Mutating a minibinder against a Burkholderiales DUF6978 family protein

Target, the DUF6978 family protein: MDPSSLTDDVIEHLLRKSKQVVNPRAREVPKAKHLERNFDVKSIEGDDHFTLITRQSTLIPENFSCGLIWHAAPGQRVILTRYNGYDHEHGNPIEGTKFQFSCHIHRATQRYIQAGRKAEMYAEATERYSTLPDAIECLLSDCNISGYPGGRDTGNERQLSLL

Starting binder: MREPTPRLLKYVEIKKKFKPRFELLKEIASKLGFNPSDFEDLDDVGFFNQALKNAFSGLSKKNFELLSELEEKLQQRMDDAFEEMEKQ

Here is the predicted structure of the unmutated complex.
Amino acid sequence: MDPSSLTDDVIEHLLRKSKQVVNPRAREVPKAKHLERNFDVKSIEGDDHFTLITRQSTLIPENFSCGLIWHAAPGQRVILTRYNGYDHEHGNPIEGTKFQFSCHIHRATQRYIQAGRKAEMYAEATERYSTLPDAIECLLSDCNISGYPGGRDTGNERQLSLL
Amino acid sequence: MREPTPRLLKYVEIKKKFKPRFELLKEIASKLGFNPSDFEDLDDVGFFNQALKNAFSGLSKKNFELLSELEEKLQQRMDDAFEEMEKQ
């Protein structure tokens, strides 16, 4: 499907269709002062492929994000949604709304695509989460994604629980 | 809206100082054929690399890797500047 012709109904369908994480043991990769993970995600029905990305700054904990990227065609990817932390400001150019230091959820919209803007530019502030793990839970629920590994089990958490 | 901590506000000050450097990176990307609208929110490192992948069609892998590396180094410099400021 041509990404430039996406409608809101198609975007909603892609967001809501049932999906499964294919590589639940994806490794966390350091990039600068961030930790990032990339999961391959496939629709349960049909042949749709997605990438689930999670990241968080090790320096500024408020700087976190997770999102879902749709593979529209070879070499053509569309970011469908991003669940962001509260480390920055955002404005919606078409709506004229602005907010700052609030967790917010971006989603692709037909109006921004047709305006030649970044597909997922539009965002709404939210109180549904305040941490990366909770943001991931929101994304998994909203986008009907199964097979994501439970929260990360780290040596620090195991050591603290033994104390 | 959350009340930002004093530490977060100091980080935002450092981001402001580095904004011209990120704008230069967007200009370089544009000159290499990438669509400027793909980089309207360059404060999200992981999604900058994904925006490059979305615009990669018809552009060399070398240019994509160069831009990703430059952005990563710029982020590191900004974070290092913040850590230096915290020592004072």

All structures and mutation effects described here were predicted computationally, not measured.

The first trial, N35D + E72N, written here as N35->D + E72->N, was expected to reduce affinity. Binder loop position 35 made no lasting contact in either form, while the shorter, neutral N72 on helix 3 no longer grazed target K31 and A32. So small a change explained little. The starting design remained the reference.

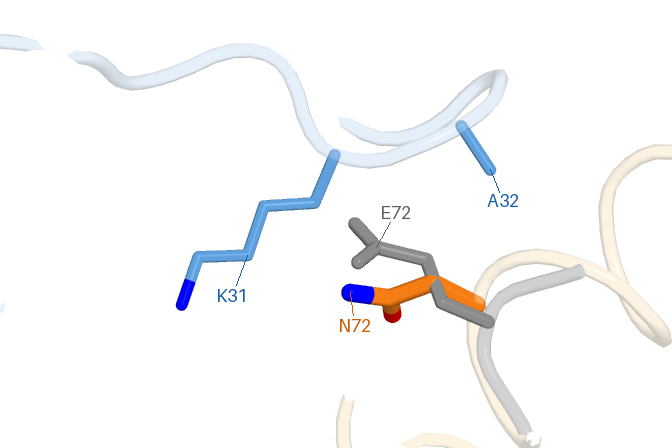
E72->N beside target K31 and A32, with the old side chain gray, the new one orange and target residues blue. Only one of the repeated predictions is pictured each time, with dashes for its possible hydrogen bonds; the text follows the consensus of the predictions, so the two can differ.

M1->Q + L24->F was predicted to enhance affinity and became the reference. Binder Q1 still lay against target Q100, although its backbone hydrogen bond to target S102 was gone, and position 24 stayed off the interface. Elsewhere, binder E40 gained a hydrogen bond to the target K118 backbone, and binder D44 and E83 settled against target R55 and K33, respectively. The benefit may have been indirect, and neither mutation could be credited alone.

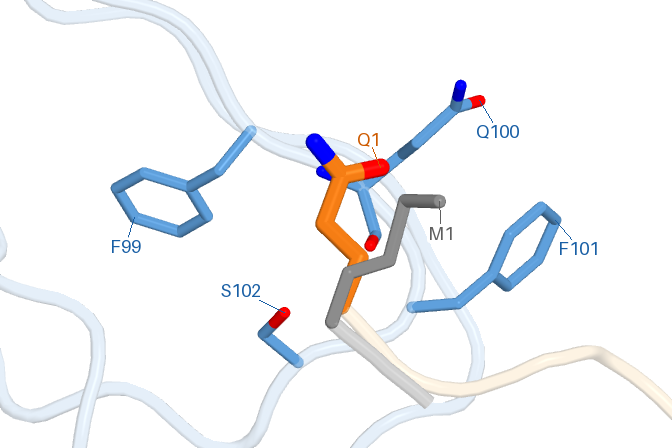
M1->Q with target F99, Q100, F101 and S102.

With Y11->L + D41->S, a large reduction in affinity was expected. Binder Y11 had rested on target I60, while binder D41 had hydrogen-bonded to target H90 and contacted K118 and M121. The variant could not be placed reliably, so losing the aromatic ring or the carboxylate was only a possible cause.

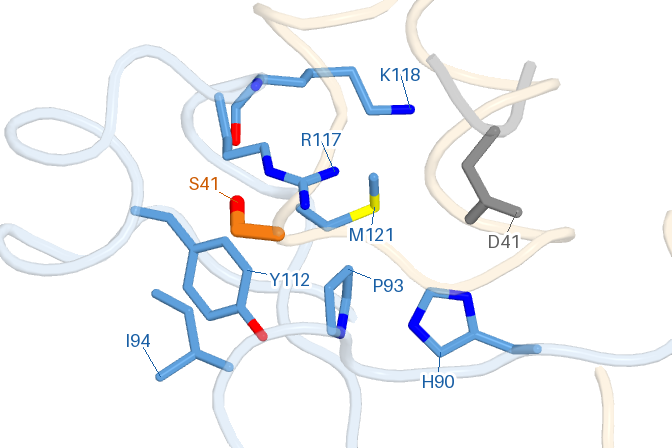
D41->S laid onto the earlier design's pose, near target H90, K118 and M121.

V12->L + E72->N lowered the expected affinity. The binder's larger L12 still met target F101, but N72 again lost the glancing contact with target K31 and A32, and binder D44 stopped packing against target R55. These modest shifts did not single out either mutation.

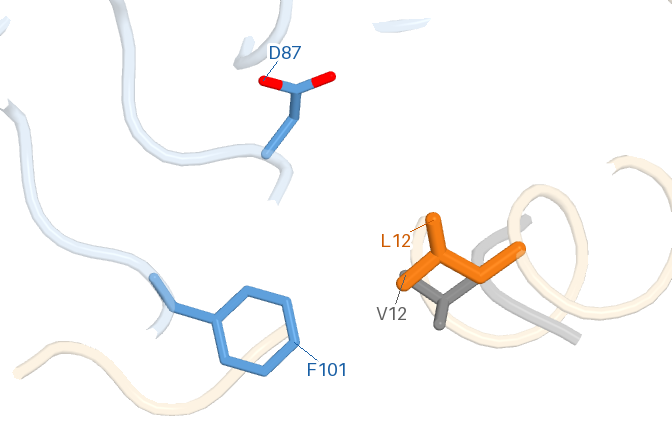
V12->L with target D87 and F101.

The next trial, Q1->F + R7->E, was expected to reduce affinity sharply, and it yielded no dependable model of the complex. Binder Q1 had touched target Q100, and binder R7 had hydrogen-bonded to the target L59 backbone. Glutamate reverses the charge and cannot replace arginine as a donor, a plausible cost, though the new phenylalanine may also have contributed.

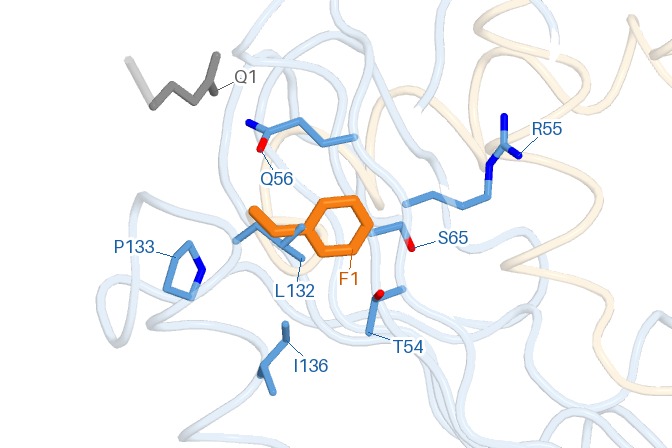
Q1->F laid onto the earlier design's pose, with target T54, R55, Q56 and L132 among the residues drawn.

For G46->I + Q76->E, the prediction was reduced affinity. On binder helix 2, I46 leaned on target R55 and hydrogen-bonded to it through the backbone, but binder D44 lost its salt bridge to that arginine and paired with target R82. The bond from binder D41 to target H90 also disappeared, as did position 76's faint contact with target K33 and A32. Adding bulk where glycine had left room may have disturbed the polar network.

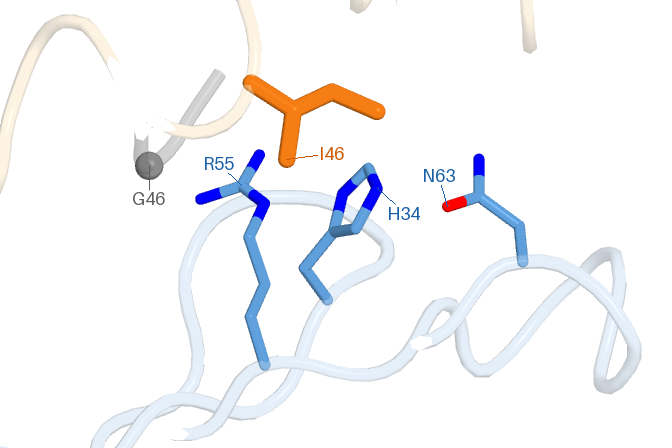
G46->I near target H34, R55 and N63, with the old binder laid onto the new pose.

Affinity was also expected to fall with L8->Y + D79->S. Binder L8 had fitted among target E62, D87 and F101; tyrosine kept F101 but exchanged the other two for I60 and Y86. Binder V12 lost its own contact with target F101, suggesting that the ring had shifted helix 1. The short binder S79 reached target K33 but no longer L59, and binder D44 lost its bridge to target R55.

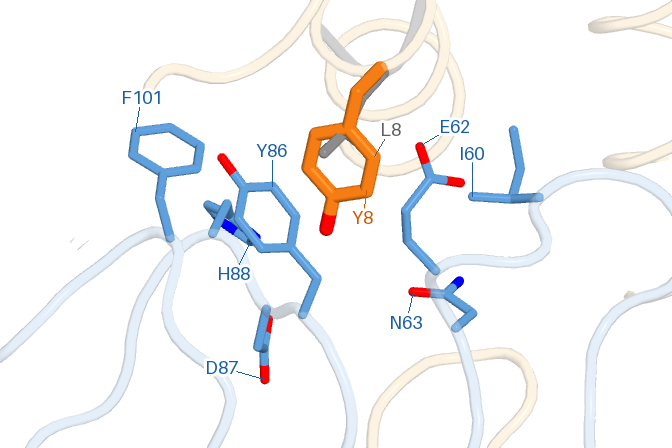
L8->Y among target I60, E62, Y86, D87 and F101.

R2->M + D79->Y was predicted to reduce affinity. Binder M2 preserved both the packing on target Y86 and the main-chain hydrogen bond with F101, and binder Y79 added target A32 to its neighbors K33 and L59. The cost may have lain farther away, where binder D44 parted from target R55 and binder N54 lost a hydrogen bond to the target R77 backbone.

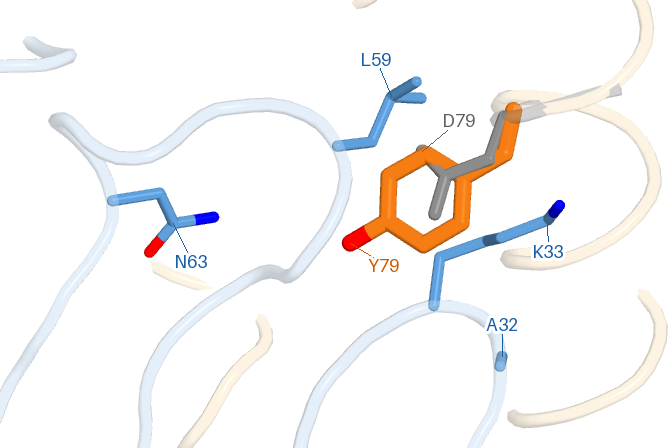
D79->Y with target A32, K33, L59 and N63.

A steep drop in expected affinity followed V12->F + K15->A. On binder helix 1, V12 had contacted target F101 and K15 had formed a salt bridge with target D87. Alanine removed that charge and phenylalanine may have been too bulky, but the variant's placement was too uncertain to confirm either explanation.

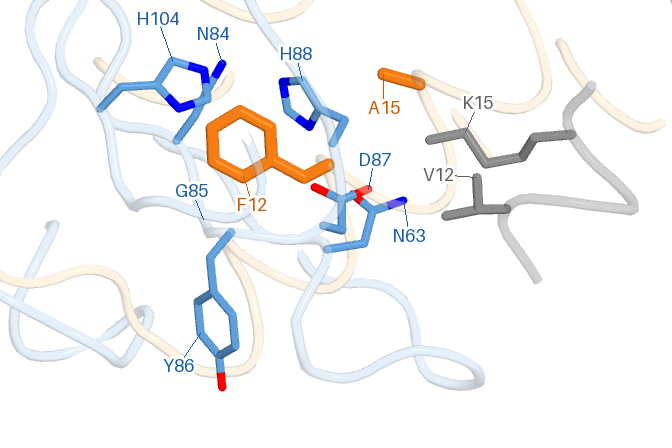
V12->F + K15->A laid onto the earlier design's pose, near target Y86, D87 and H88.

Y11->E + E72->D was likewise expected to reduce affinity greatly, with no reliable bound arrangement. Binder position 72 kept its charge and had only skimmed the target, whereas position 11 traded a ring lying on target I60 for a carboxylate. Both replacements of Y11 had now fared badly, hinting that the ring mattered, although neither was tested alone.

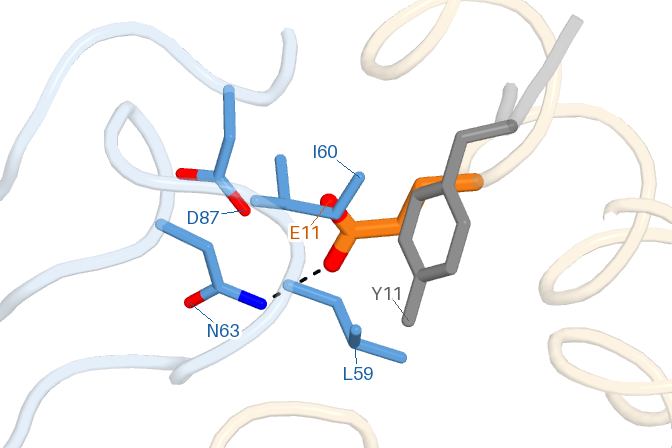
Y11->E with target L59, I60, N63 and D87.

N49->L + Q50->M enhanced the predicted affinity, and both mutations joined Q1 and F24 in the reference. Binder position 49 had no persistent partner before or after. Binder Q50 had touched target I69, whereas M50 lay across target E36, R37, I53 and R55. A flexible, nonpolar side chain plausibly suited the isoleucine and the aliphatic stems of these charged strand residues, though L49 may have contributed. Binder D44 also gained salt bridges to target R82 and K118, while binder E40 and D41 gave up hydrogen bonds to that lysine.

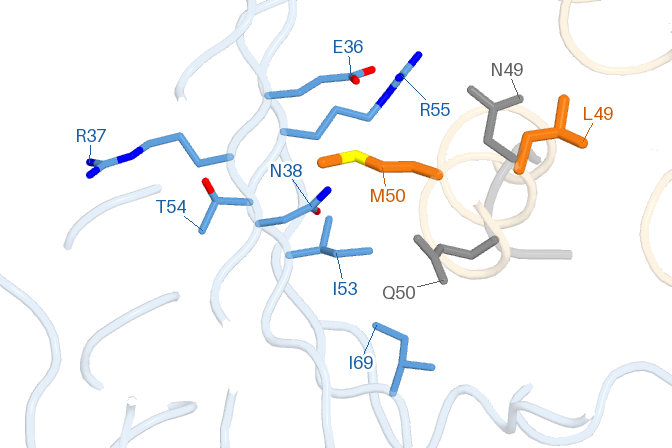
N49->L + Q50->M with target E36, R37, I53, R55 and I69.

L52->N + E72->N left the expected affinity essentially unchanged and was not kept. Binder position 52 loosened its contact with target R77, and position 72 stayed marginal. Binder K15 and D43 gained salt bridges to target D87 and R55, respectively, perhaps offsetting contacts lost at target G116 and R117. E72->N therefore did not always accompany a predicted loss.

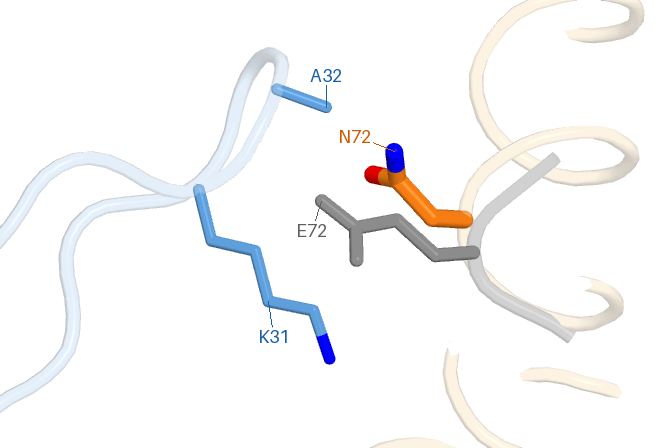
E72->N with target K31 and A32.

V12->L + P36->L was expected to enhance affinity and gave the new reference. Binder L12 met target F101 as valine had, and position 36 remained without a stable contact. Nearby, however, binder D38 took over target R117 from binder S37 and E40, forming a salt bridge, and binder T5 gained a hydrogen bond to target E62. Removing proline may have let the loop rearrange. V12->L had earlier been part of an unfavorable pair, so its own contribution remained uncertain.

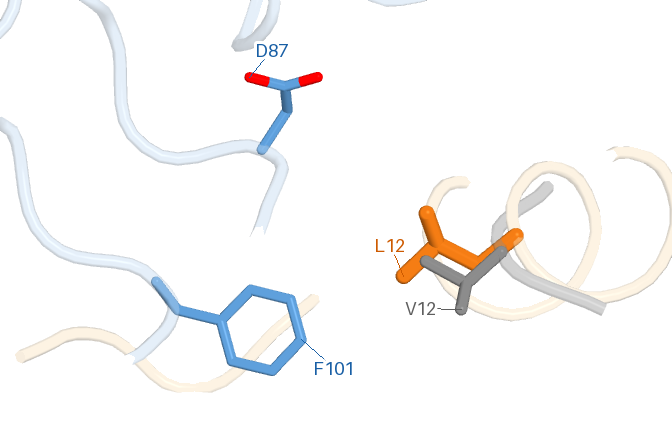
V12->L beside target D87 and F101.

Reduced affinity was predicted for F47->L + F82->Y. Binder F47 had covered target I53, S65, C66, G67, I69, I79 and R82, while leucine reached only I53, R55 and R82, probably too small to fill this patch. On binder helix 3, the more polar Y82 merely brushed target L59 and I60, where phenylalanine had packed against I60. Either change could have been responsible.

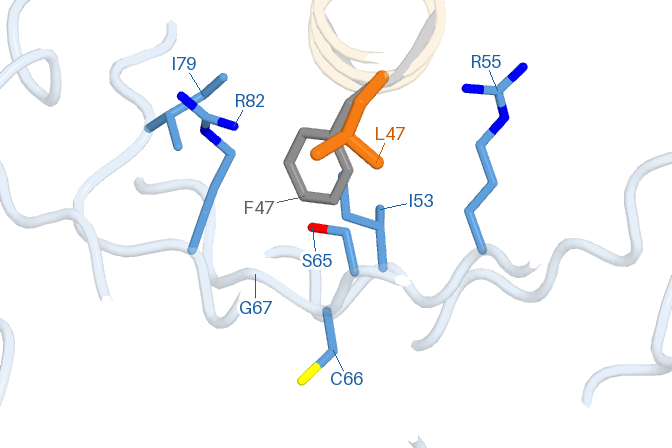
F47->L among target I53, R55, S65, G67, I79 and R82.

L12->G + D38->A was expected to reduce affinity severely. Glycine, which also tends to destabilize helices, lost the contact with target F101. Binder A38 still touched target K118, but gave up the hydrogen bond to its backbone, the salt bridge to target R117 and the packing on M121. Two separate patches had been stripped at once, so the loss could not be apportioned.

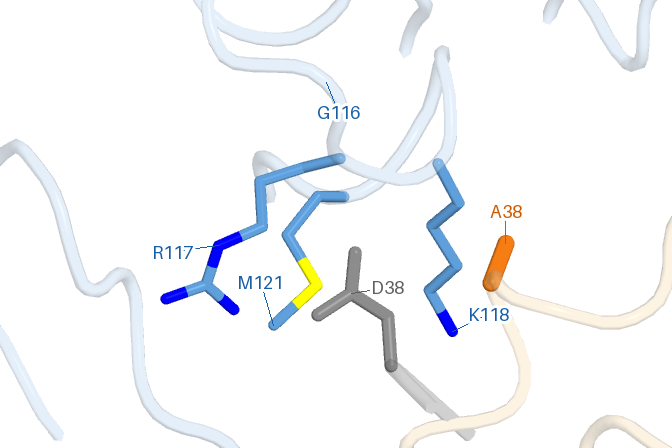
D38->A with target G116, R117, K118 and M121.

The best design carried M1->Q + V12->L + L24->F + P36->L + N49->L + Q50->M. Its interface was modelled with confidence, and its expected affinity was far above that of the starting binder.

Final binder: QREPTPRLLKYLEIKKKFKPRFEFLKEIASKLGFNLSDFEDLDDVGFFLMALKNAFSGLSKKNFELLSELEEKLQQRMDDAFEEMEKQ

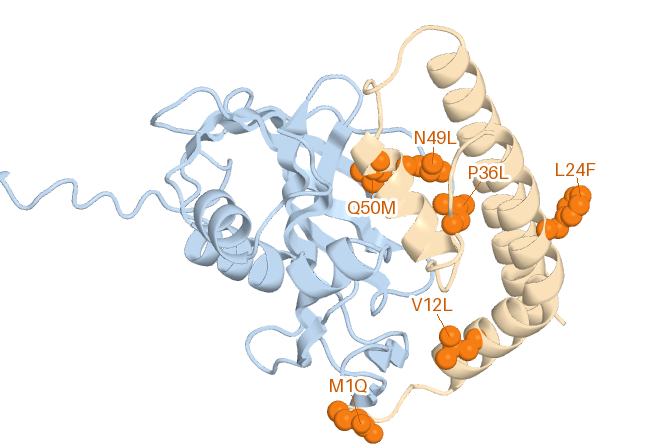
The final complex, with the target pale blue, the binder pale orange and side chains that differ from the start as orange spheres.

Taken together, and allowing that every mutation came paired, the predictions favored nonpolar packing bordered by acidic residues. On binder helix 1, that meant leucine at 8 and a medium aliphatic side chain at 12 against target F101, an aromatic ring at 11 against target I60, and a donor such as arginine at 7 for the target L59 backbone. On helix 2, they favored phenylalanine at 47 and methionine at 50 over the target strands around I53, and on helix 3, phenylalanine at 82 against target I60.

The target's basic residues were matched by binder carboxylates: 38 for R117, 43 for R55, 44 for R82 and K118, and 83 for K33. The predictions disfavored designs that added bulk at binder positions 8, 46 or 79, put glycine or phenylalanine at 12, shrank the ring at 47, placed acids at 7 or 11, or removed the carboxylate at 38.